Student: The target is a DUF2218 domain-containing protein from Roseobacteraceae: MFTSTAKFTTQRASGYLQQLCKHFAHKIEVQFDATSGLITFPFGQCVLAAEDGVLEFTVSGETQADLTQTRRVIASHFERFAFREHPKLDWQPVVSA

The starting antibody Fv, numbered sequentially along each chain, is: VH: EVQLQQSGPELVRPGASMKISCKASGYTFTDHDMNWVKQSHGKNLEWIGLIMPLSGYTSYNQKFKGKATLTVDKSSSTAYMELLSLTSEDSAVYYCARKREPSYGSREGLYWGQGTTLTVSS VL: QAVVTQESALTTSPGETVTLTCRSSTGAEEDGNFLNWVQEKPDHLFTGLIGGTSNRAPGVPARFSGSLIGDKAALTITGAQTEDEAIYFCALPDVFDWVFGGGTKLTVL

Computed backbone of the complex, before any changes:
Amino acid sequence: MFTSTAKFTTQRASGYLQQLCKHFAHKIEVQFDATSGLITFPFGQCVLAAEDGVLEFTVSGETQADLTQTRRVIASHFERFAFREHPKLDWQPVVSA
Amino acid sequence: EVQLQQSGPELVRPGASMKISCKASGYTFTDHDMNWVKQSHGKNLEWIGLIMPLSGYTSYNQKFKGKATLTVDKSSSTAYMELLSLTSEDSAVYYCARKREPSYGSREGLYWGQGTTLTVSS
Amino acid sequence: QAVVTQESALTTSPGETVTLTCRSSTGAEEDGNFLNWVQEKPDHLFTGLIGGTSNRAPGVPARFSGSLIGDKAALTITGAQTEDEAIYFCALPDVFDWVFGGGTKLTVL
């Protein structure tokens, strides 16, 4: 199991969380509310948290390839929704558990 | 420069199978998903499916499950689509295509292969 | 399933401005639906014109512009030229599926 995290500071943290979760909910298993989310991809998982103006992403995968794919999908969609803020997600080093 | 070079036109008999190739260059092959599109007579475009070269994950349009099989060869940066049990209804032009942005862009448009014409004749 | 709807055909003349429209059944840009425009010229030559509502791809002439009009994406050709006669598809490319409109045949007379 490999994991990686990123945080993004924004006044729209809850809005982006819900927008991301709603987008994927039509296609795959998603659970969310205004402050937390869980997106379960076939190849990995993303946990989202929105609190105190910070949107936190925690992605995971069984292999490094799965983690990379999950991170890529989440980041590209967040950048799409948050285009006007020009986001650059700073992913922490991959952690093996 | 990104290029998607497809294999040439094919003439095949009904009931046969055939494989179309799409050789990618100008980018890191595993950074982008590869999509396949069918263009039937009368201009209709239908998405067939995709393959994520990094993970090996595939997703198919329900209409093409059992008809199309998507694979990649990472060492040659080539995507393949195999079409099974061909009929005249499979006669079309087939394209590989990908989104321009890799992982962090979302708004840049599409790259297209040049197309592969498949003719299924009795 | 998303349904992407376009005009079937439009006619314009050289030098005129023409606008093609595209609508997704699942909503517009604010719902995460970034519609792309693709041009098909004779001999199956496909060129991506516009991504993400308004971003012109490299090498696309400046007369092509993308915008939103209400809940629709719009492709505007300002000062249409005879070589712009083509079929224009609207596409909704996503991570798990892509959806295409039926295409708009543009005639330039």

Tutor: All structures and binding effects here are computed predictions, not measurements.

Student: Is complex formation favoured or disfavoured by heavy H32Y/Y104R?

Tutor: Neither; it is predicted to be about the same. Heavy H32 only grazes target R72, and tyrosine finds no lasting contact. Heavy Y104 rests against target A75, whereas arginine merely brushes target E79 and K88. The starting design remains the template.

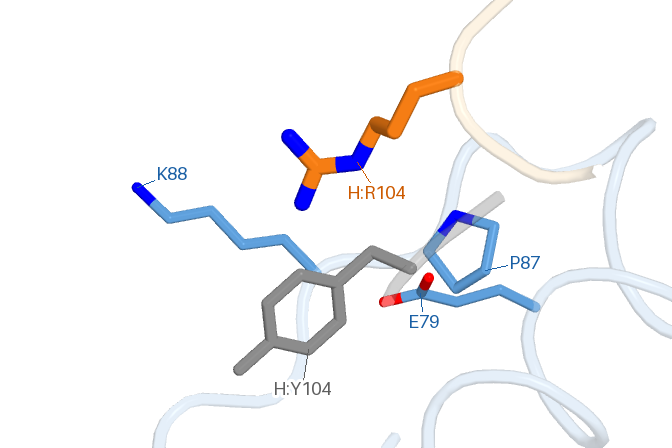
Heavy Y104R near target E79, P87 and K88, with the old binder overlaid on the new pose, the old side chain gray, the new one orange and target residues blue. Here and below, any dashes link polar atoms that lie close in one sampled model; the text follows the consensus of the predictions, so the two can differ.

Student: What's the likely effect of heavy Y104L?

Tutor: Likely no real difference in binding. This CDR-H3 position trades packing against target A75 for target H86, suggesting that its aromatic ring is dispensable. The template stays.

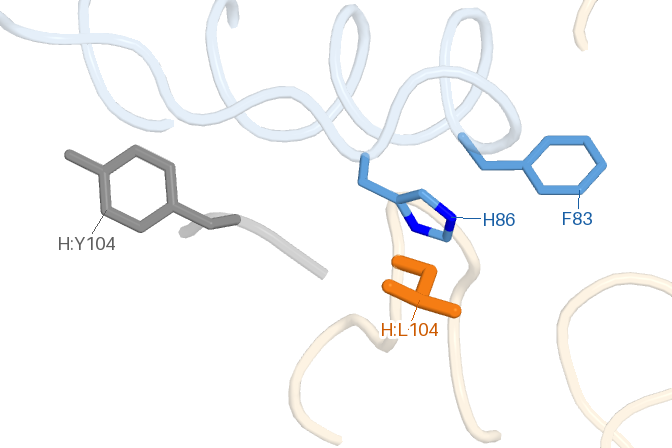
Heavy Y104L near target F83 and H86, with the old binder overlaid on the new pose.

Student: Is light D94R expected to keep, gain or lose binding?

Tutor: It is expected to lose a great deal. Light D94, in CDR-L3, hydrogen-bonds to target H23 and H77 and forms salt bridges with target K27 and R80. The variant cannot be placed reliably, plausibly because arginine brings positive charge into an already basic patch. Aspartate stays.

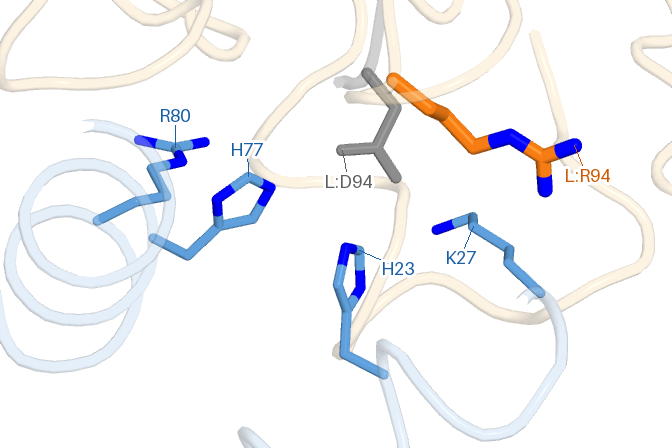
Light D94R with target H23, K27, H77 and R80.

Student: Does heavy Y57R lose affinity for the target?

Tutor: Yes, predicted affinity falls. Heavy Y57, in CDR-H2, lies against target P42 and F43. Arginine keeps F43 and forms a salt bridge with target D66, but gives up P42, while heavy S55 loses target Q69. The new charge pair apparently cannot repay the lost packing, so the template keeps tyrosine.

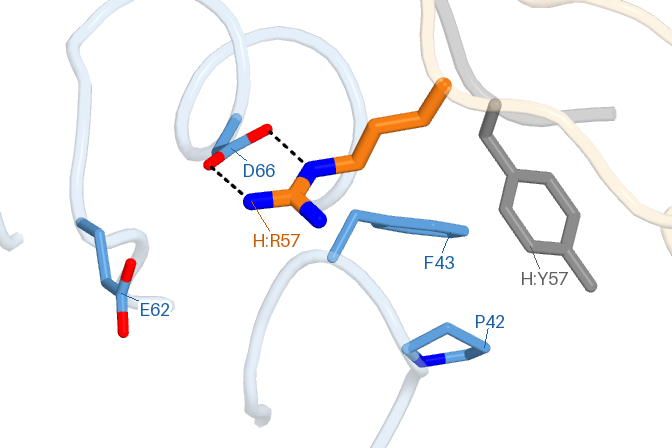
Heavy Y57R with target P42, F43, E62 and D66.

Student: Does light G32A/F34L favour or disfavour complex formation?

Tutor: Neither, by prediction. Alanine loses the backbone hydrogen bond from light G32 to target R80, while leucine packs against R80 as phenylalanine does. Hydrogen bonds from light E30 to target Q19 and light D94 to target H77 also disappear, at little apparent cost. The template is unchanged.

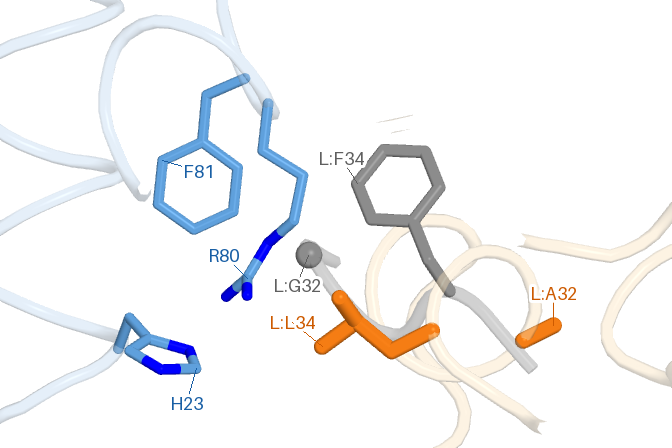
Light G32A/F34L with target H23, R80 and F81.

Student: What's the likely effect of heavy D31G?

Tutor: Likely a loss in binding. The backbone of heavy D31, in CDR-H1, hydrogen-bonds to target R72, which glycine hardly reaches. Glycine may loosen the loop, and it removes a negative charge near that arginine. The change is dropped.

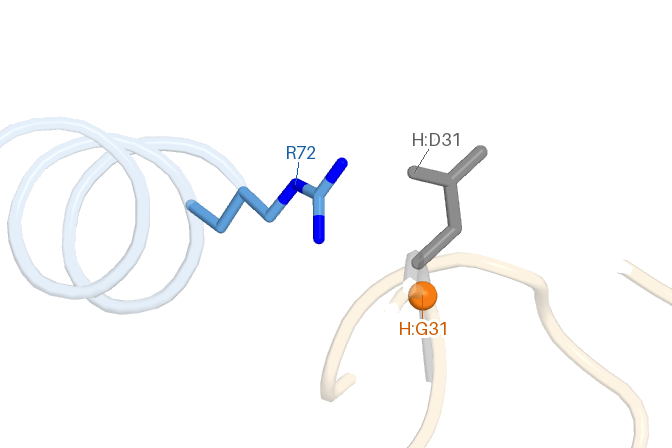
Heavy D31G with target R72.

Student: Should heavy Y104R/S106G keep, gain or lose binding?

Tutor: It is predicted to gain binding. Heavy 104 exchanges packing against target A75 for a glancing contact with target P87, and heavy 106 loses its packing against target R80. These contacts don't explain the gain, and neither change is tested alone. Both enter the template.

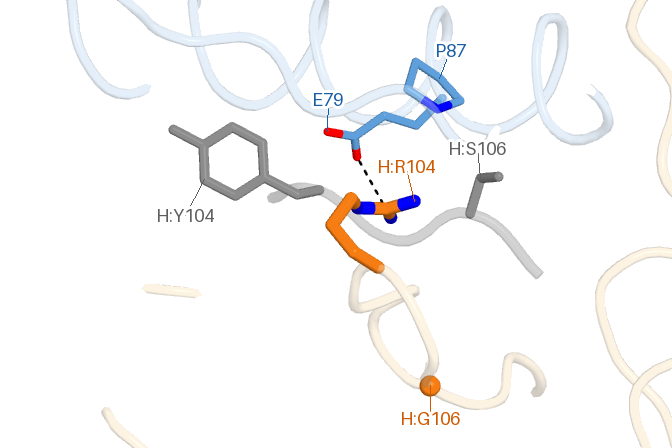
Heavy Y104R/S106G near target E79 and P87, with the old binder overlaid on the new pose.

Student: Does heavy S55N/E108D lose affinity?

Tutor: No, it gains predicted affinity. Heavy S55 packs against target Q69; asparagine keeps that, reaches target A65 and hydrogen-bonds to target D66. Heavy E108 only skims target R80, whereas aspartate forms a salt bridge with it. Heavy D33 also gains a hydrogen bond to Q69. Better polar pairing at either site could be responsible, and both changes join the template.

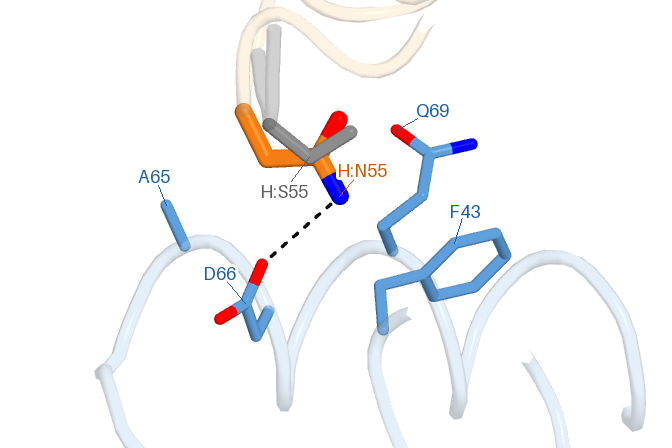
Heavy S55N with target F43, A65, D66 and Q69.

Student: Is complex formation favoured or disfavoured by heavy M52F/light F96V?

Tutor: Strongly disfavoured, in the prediction. Light F96 nestles among target F24, K27, I28, F41, P42 and F43, and valine retains only K27. Heavy 52 moves from target F43 and Q69 to Q69 and R72. Heavy T30 and D31 lose their bonds to R72, and heavy D33 swaps its Q69 hydrogen bond for an R72 salt bridge. Emptying a largely hydrophobic pocket is a plausible cause, but this step cannot separate the changes. Neither is kept.

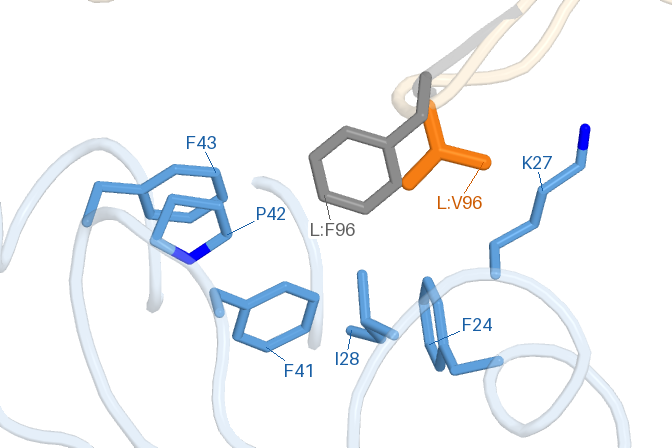
Light F96V with target F24, K27, I28, F41, P42 and F43.

Student: What's the likely effect of light P93A?

Tutor: Likely a gain in binding. Neither residue makes a lasting target contact at this CDR-L3 position. However, heavy R100 and light N33 gain backbone hydrogen bonds to target R80, and N33 also packs against it. Removing proline's rigid ring may let the neighbouring loops settle around R80. The template takes alanine.

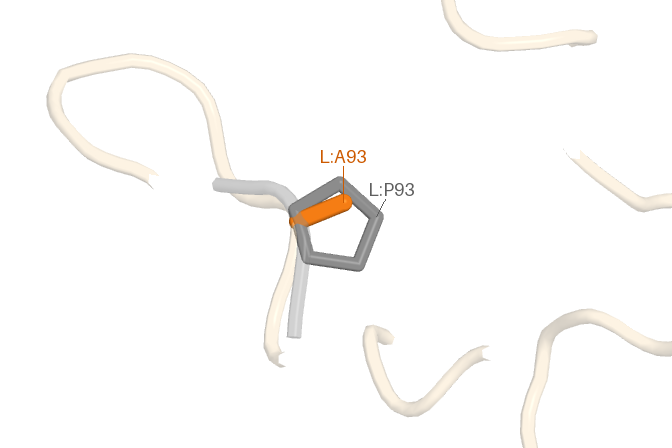
Light P93A, with no target residue near enough to draw.

Student: Is heavy N55Y/Y57F expected to keep, gain or lose binding?

Tutor: A large loss is expected. Tyrosine at heavy 55 keeps the hydrogen bond to target D66 but leaves target A65 and Q69 for P42 and F43. Heavy 57 keeps P42 and trades F43 for target I28. The binder shifts: heavy M52, heavy Y60 and light E29 gain contacts with target P42, K27 and F83 respectively, while heavy T30, M52 and L54 lose target R72, Q69 and A65. The bulky tyrosine may push CDR-H2 out of place. The template stands.

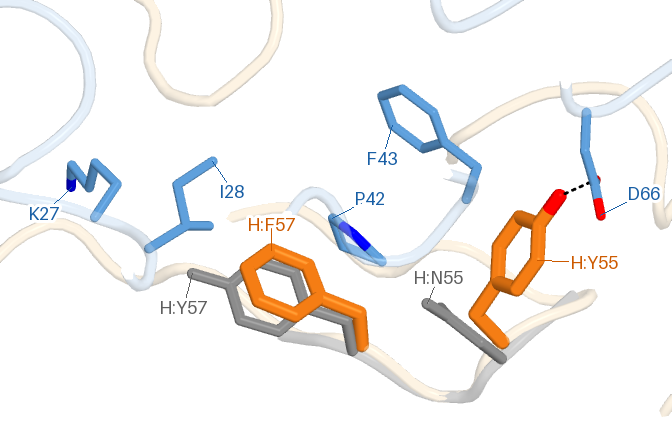
Heavy N55Y/Y57F near target K27, I28, P42, F43 and D66, with the old binder overlaid on the new pose.

Student: Does heavy D108E lose affinity?

Tutor: No, modelled affinity is preserved. Either acid forms the salt bridge with target R80, although heavy R100 loses its backbone bond there. This hints that heavy S55N matters more in the earlier pair, though the surrounding sequence now differs. The template keeps aspartate.

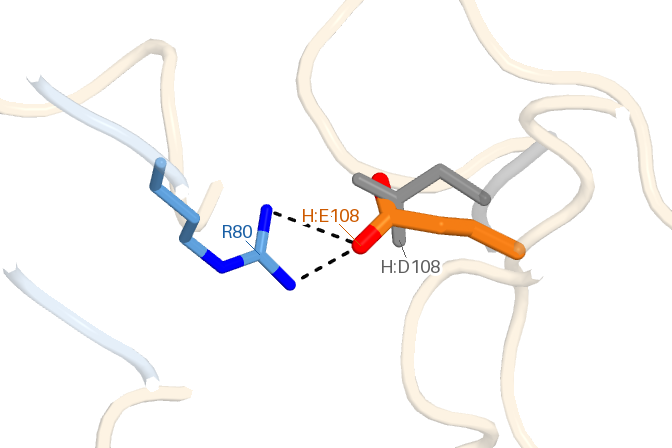
Heavy D108E with target R80.

Student: Does heavy T30W favour or disfavour complex formation?

Tutor: Neither; computed binding is about the same. The backbone hydrogen bond from heavy T30 to target R72 gives way to a faint touch, while heavy L54 gains packing against target Q69. That bond seems dispensable or compensated. Threonine stays.

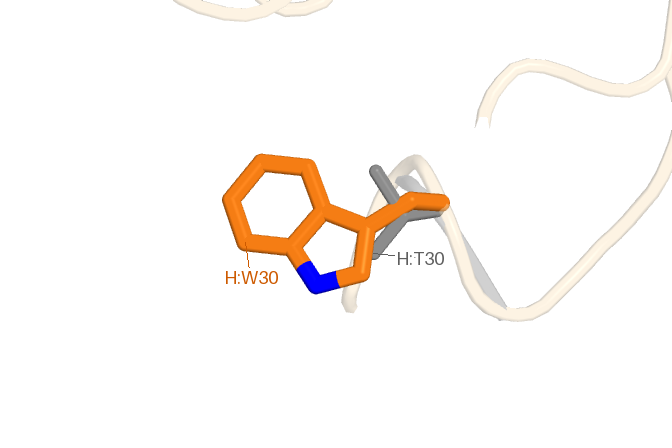
Heavy T30W, with no target residue near enough to draw.

Student: What's the likely effect of heavy M52E?

Tutor: Likely a large loss in binding. Heavy M52 lies against target F43 and Q69, and with glutamate no dependable pose emerges. Burying a charge beside the F43 ring is probably costly, whereas flexible, nonpolar methionine suits the spot and is retained.

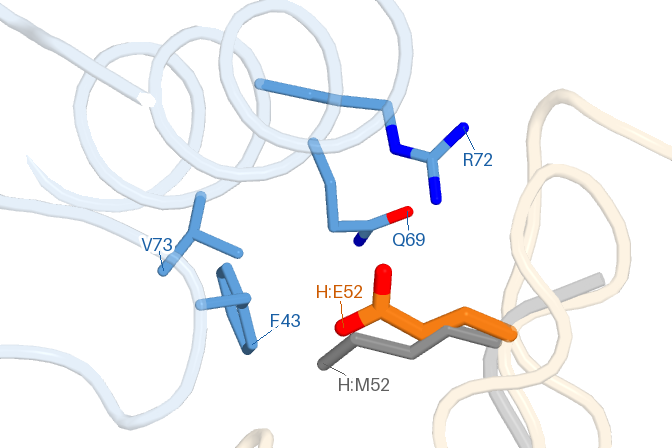
Heavy M52E near target F43, Q69, R72 and V73, with the variant overlaid on the earlier design's pose.

Student: Should heavy N55I/Y57F keep, gain or lose binding?

Tutor: It is predicted to keep it. Isoleucine loses target D66 but holds target A65 and Q69 and adds F43, perhaps replacing the hydrogen bond with nonpolar packing. Phenylalanine covers target P42 and F43 as tyrosine does. Since heavy N55Y/Y57F shares that phenylalanine, its large loss points to tyrosine at heavy 55. The template stays.

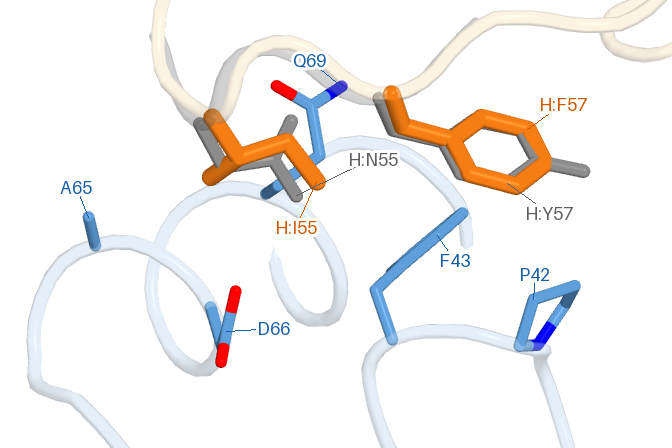
Heavy N55I/Y57F with target P42, F43, A65, D66 and Q69.

Student: Which design is best overall?

Tutor: The template carrying heavy S55N/Y104R/S106G/E108D and light P93A, which has a confidently modelled interface and far better predicted binding than the start: VH: EVQLQQSGPELVRPGASMKISCKASGYTFTDHDMNWVKQSHGKNLEWIGLIMPLNGYTSYNQKFKGKATLTVDKSSSTAYMELLSLTSEDSAVYYCARKREPSRGGRDGLYWGQGTTLTVSS VL: QAVVTQESALTTSPGETVTLTCRSSTGAEEDGNFLNWVQEKPDHLFTGLIGGTSNRAPGVPARFSGSLIGDKAALTITGAQTEDEAIYFCALADVFDWVFGGGTKLTVL

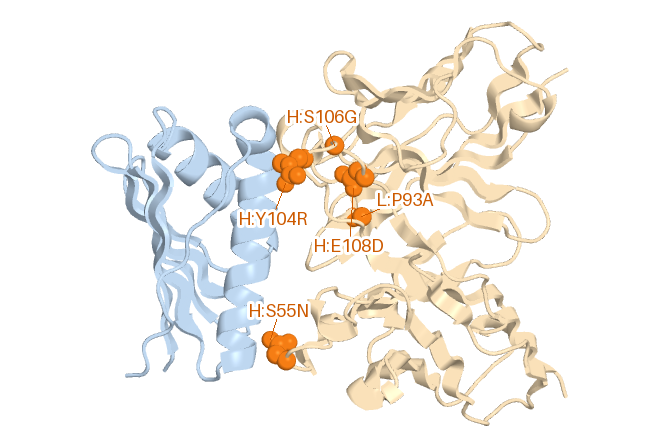
The whole final complex, with the target pale blue, the binder pale orange and side chains that differ from the start as orange spheres.

Student: What does this target want from a binder?

Tutor: The predictions favour acids facing its basic residues: light D94 and D97 at target K27, and heavy E101 and either acid at heavy 108 at target R80. They also prefer alanine to proline at light 93, apparently helping nearby backbones engage R80.

Around target P42 and F43 they favour nonpolar packing from light F96, heavy M52 and an aromatic ring at heavy 57. Heavy 55 suits a medium-sized residue, either asparagine or, alongside heavy F57, isoleucine. Heavy 30 and 104 are more tolerant.

They argue against arginine at light 94 or heavy 57, glutamate at heavy 52, glycine at heavy 31, and the pairs heavy N55Y/Y57F and heavy M52F/light F96V.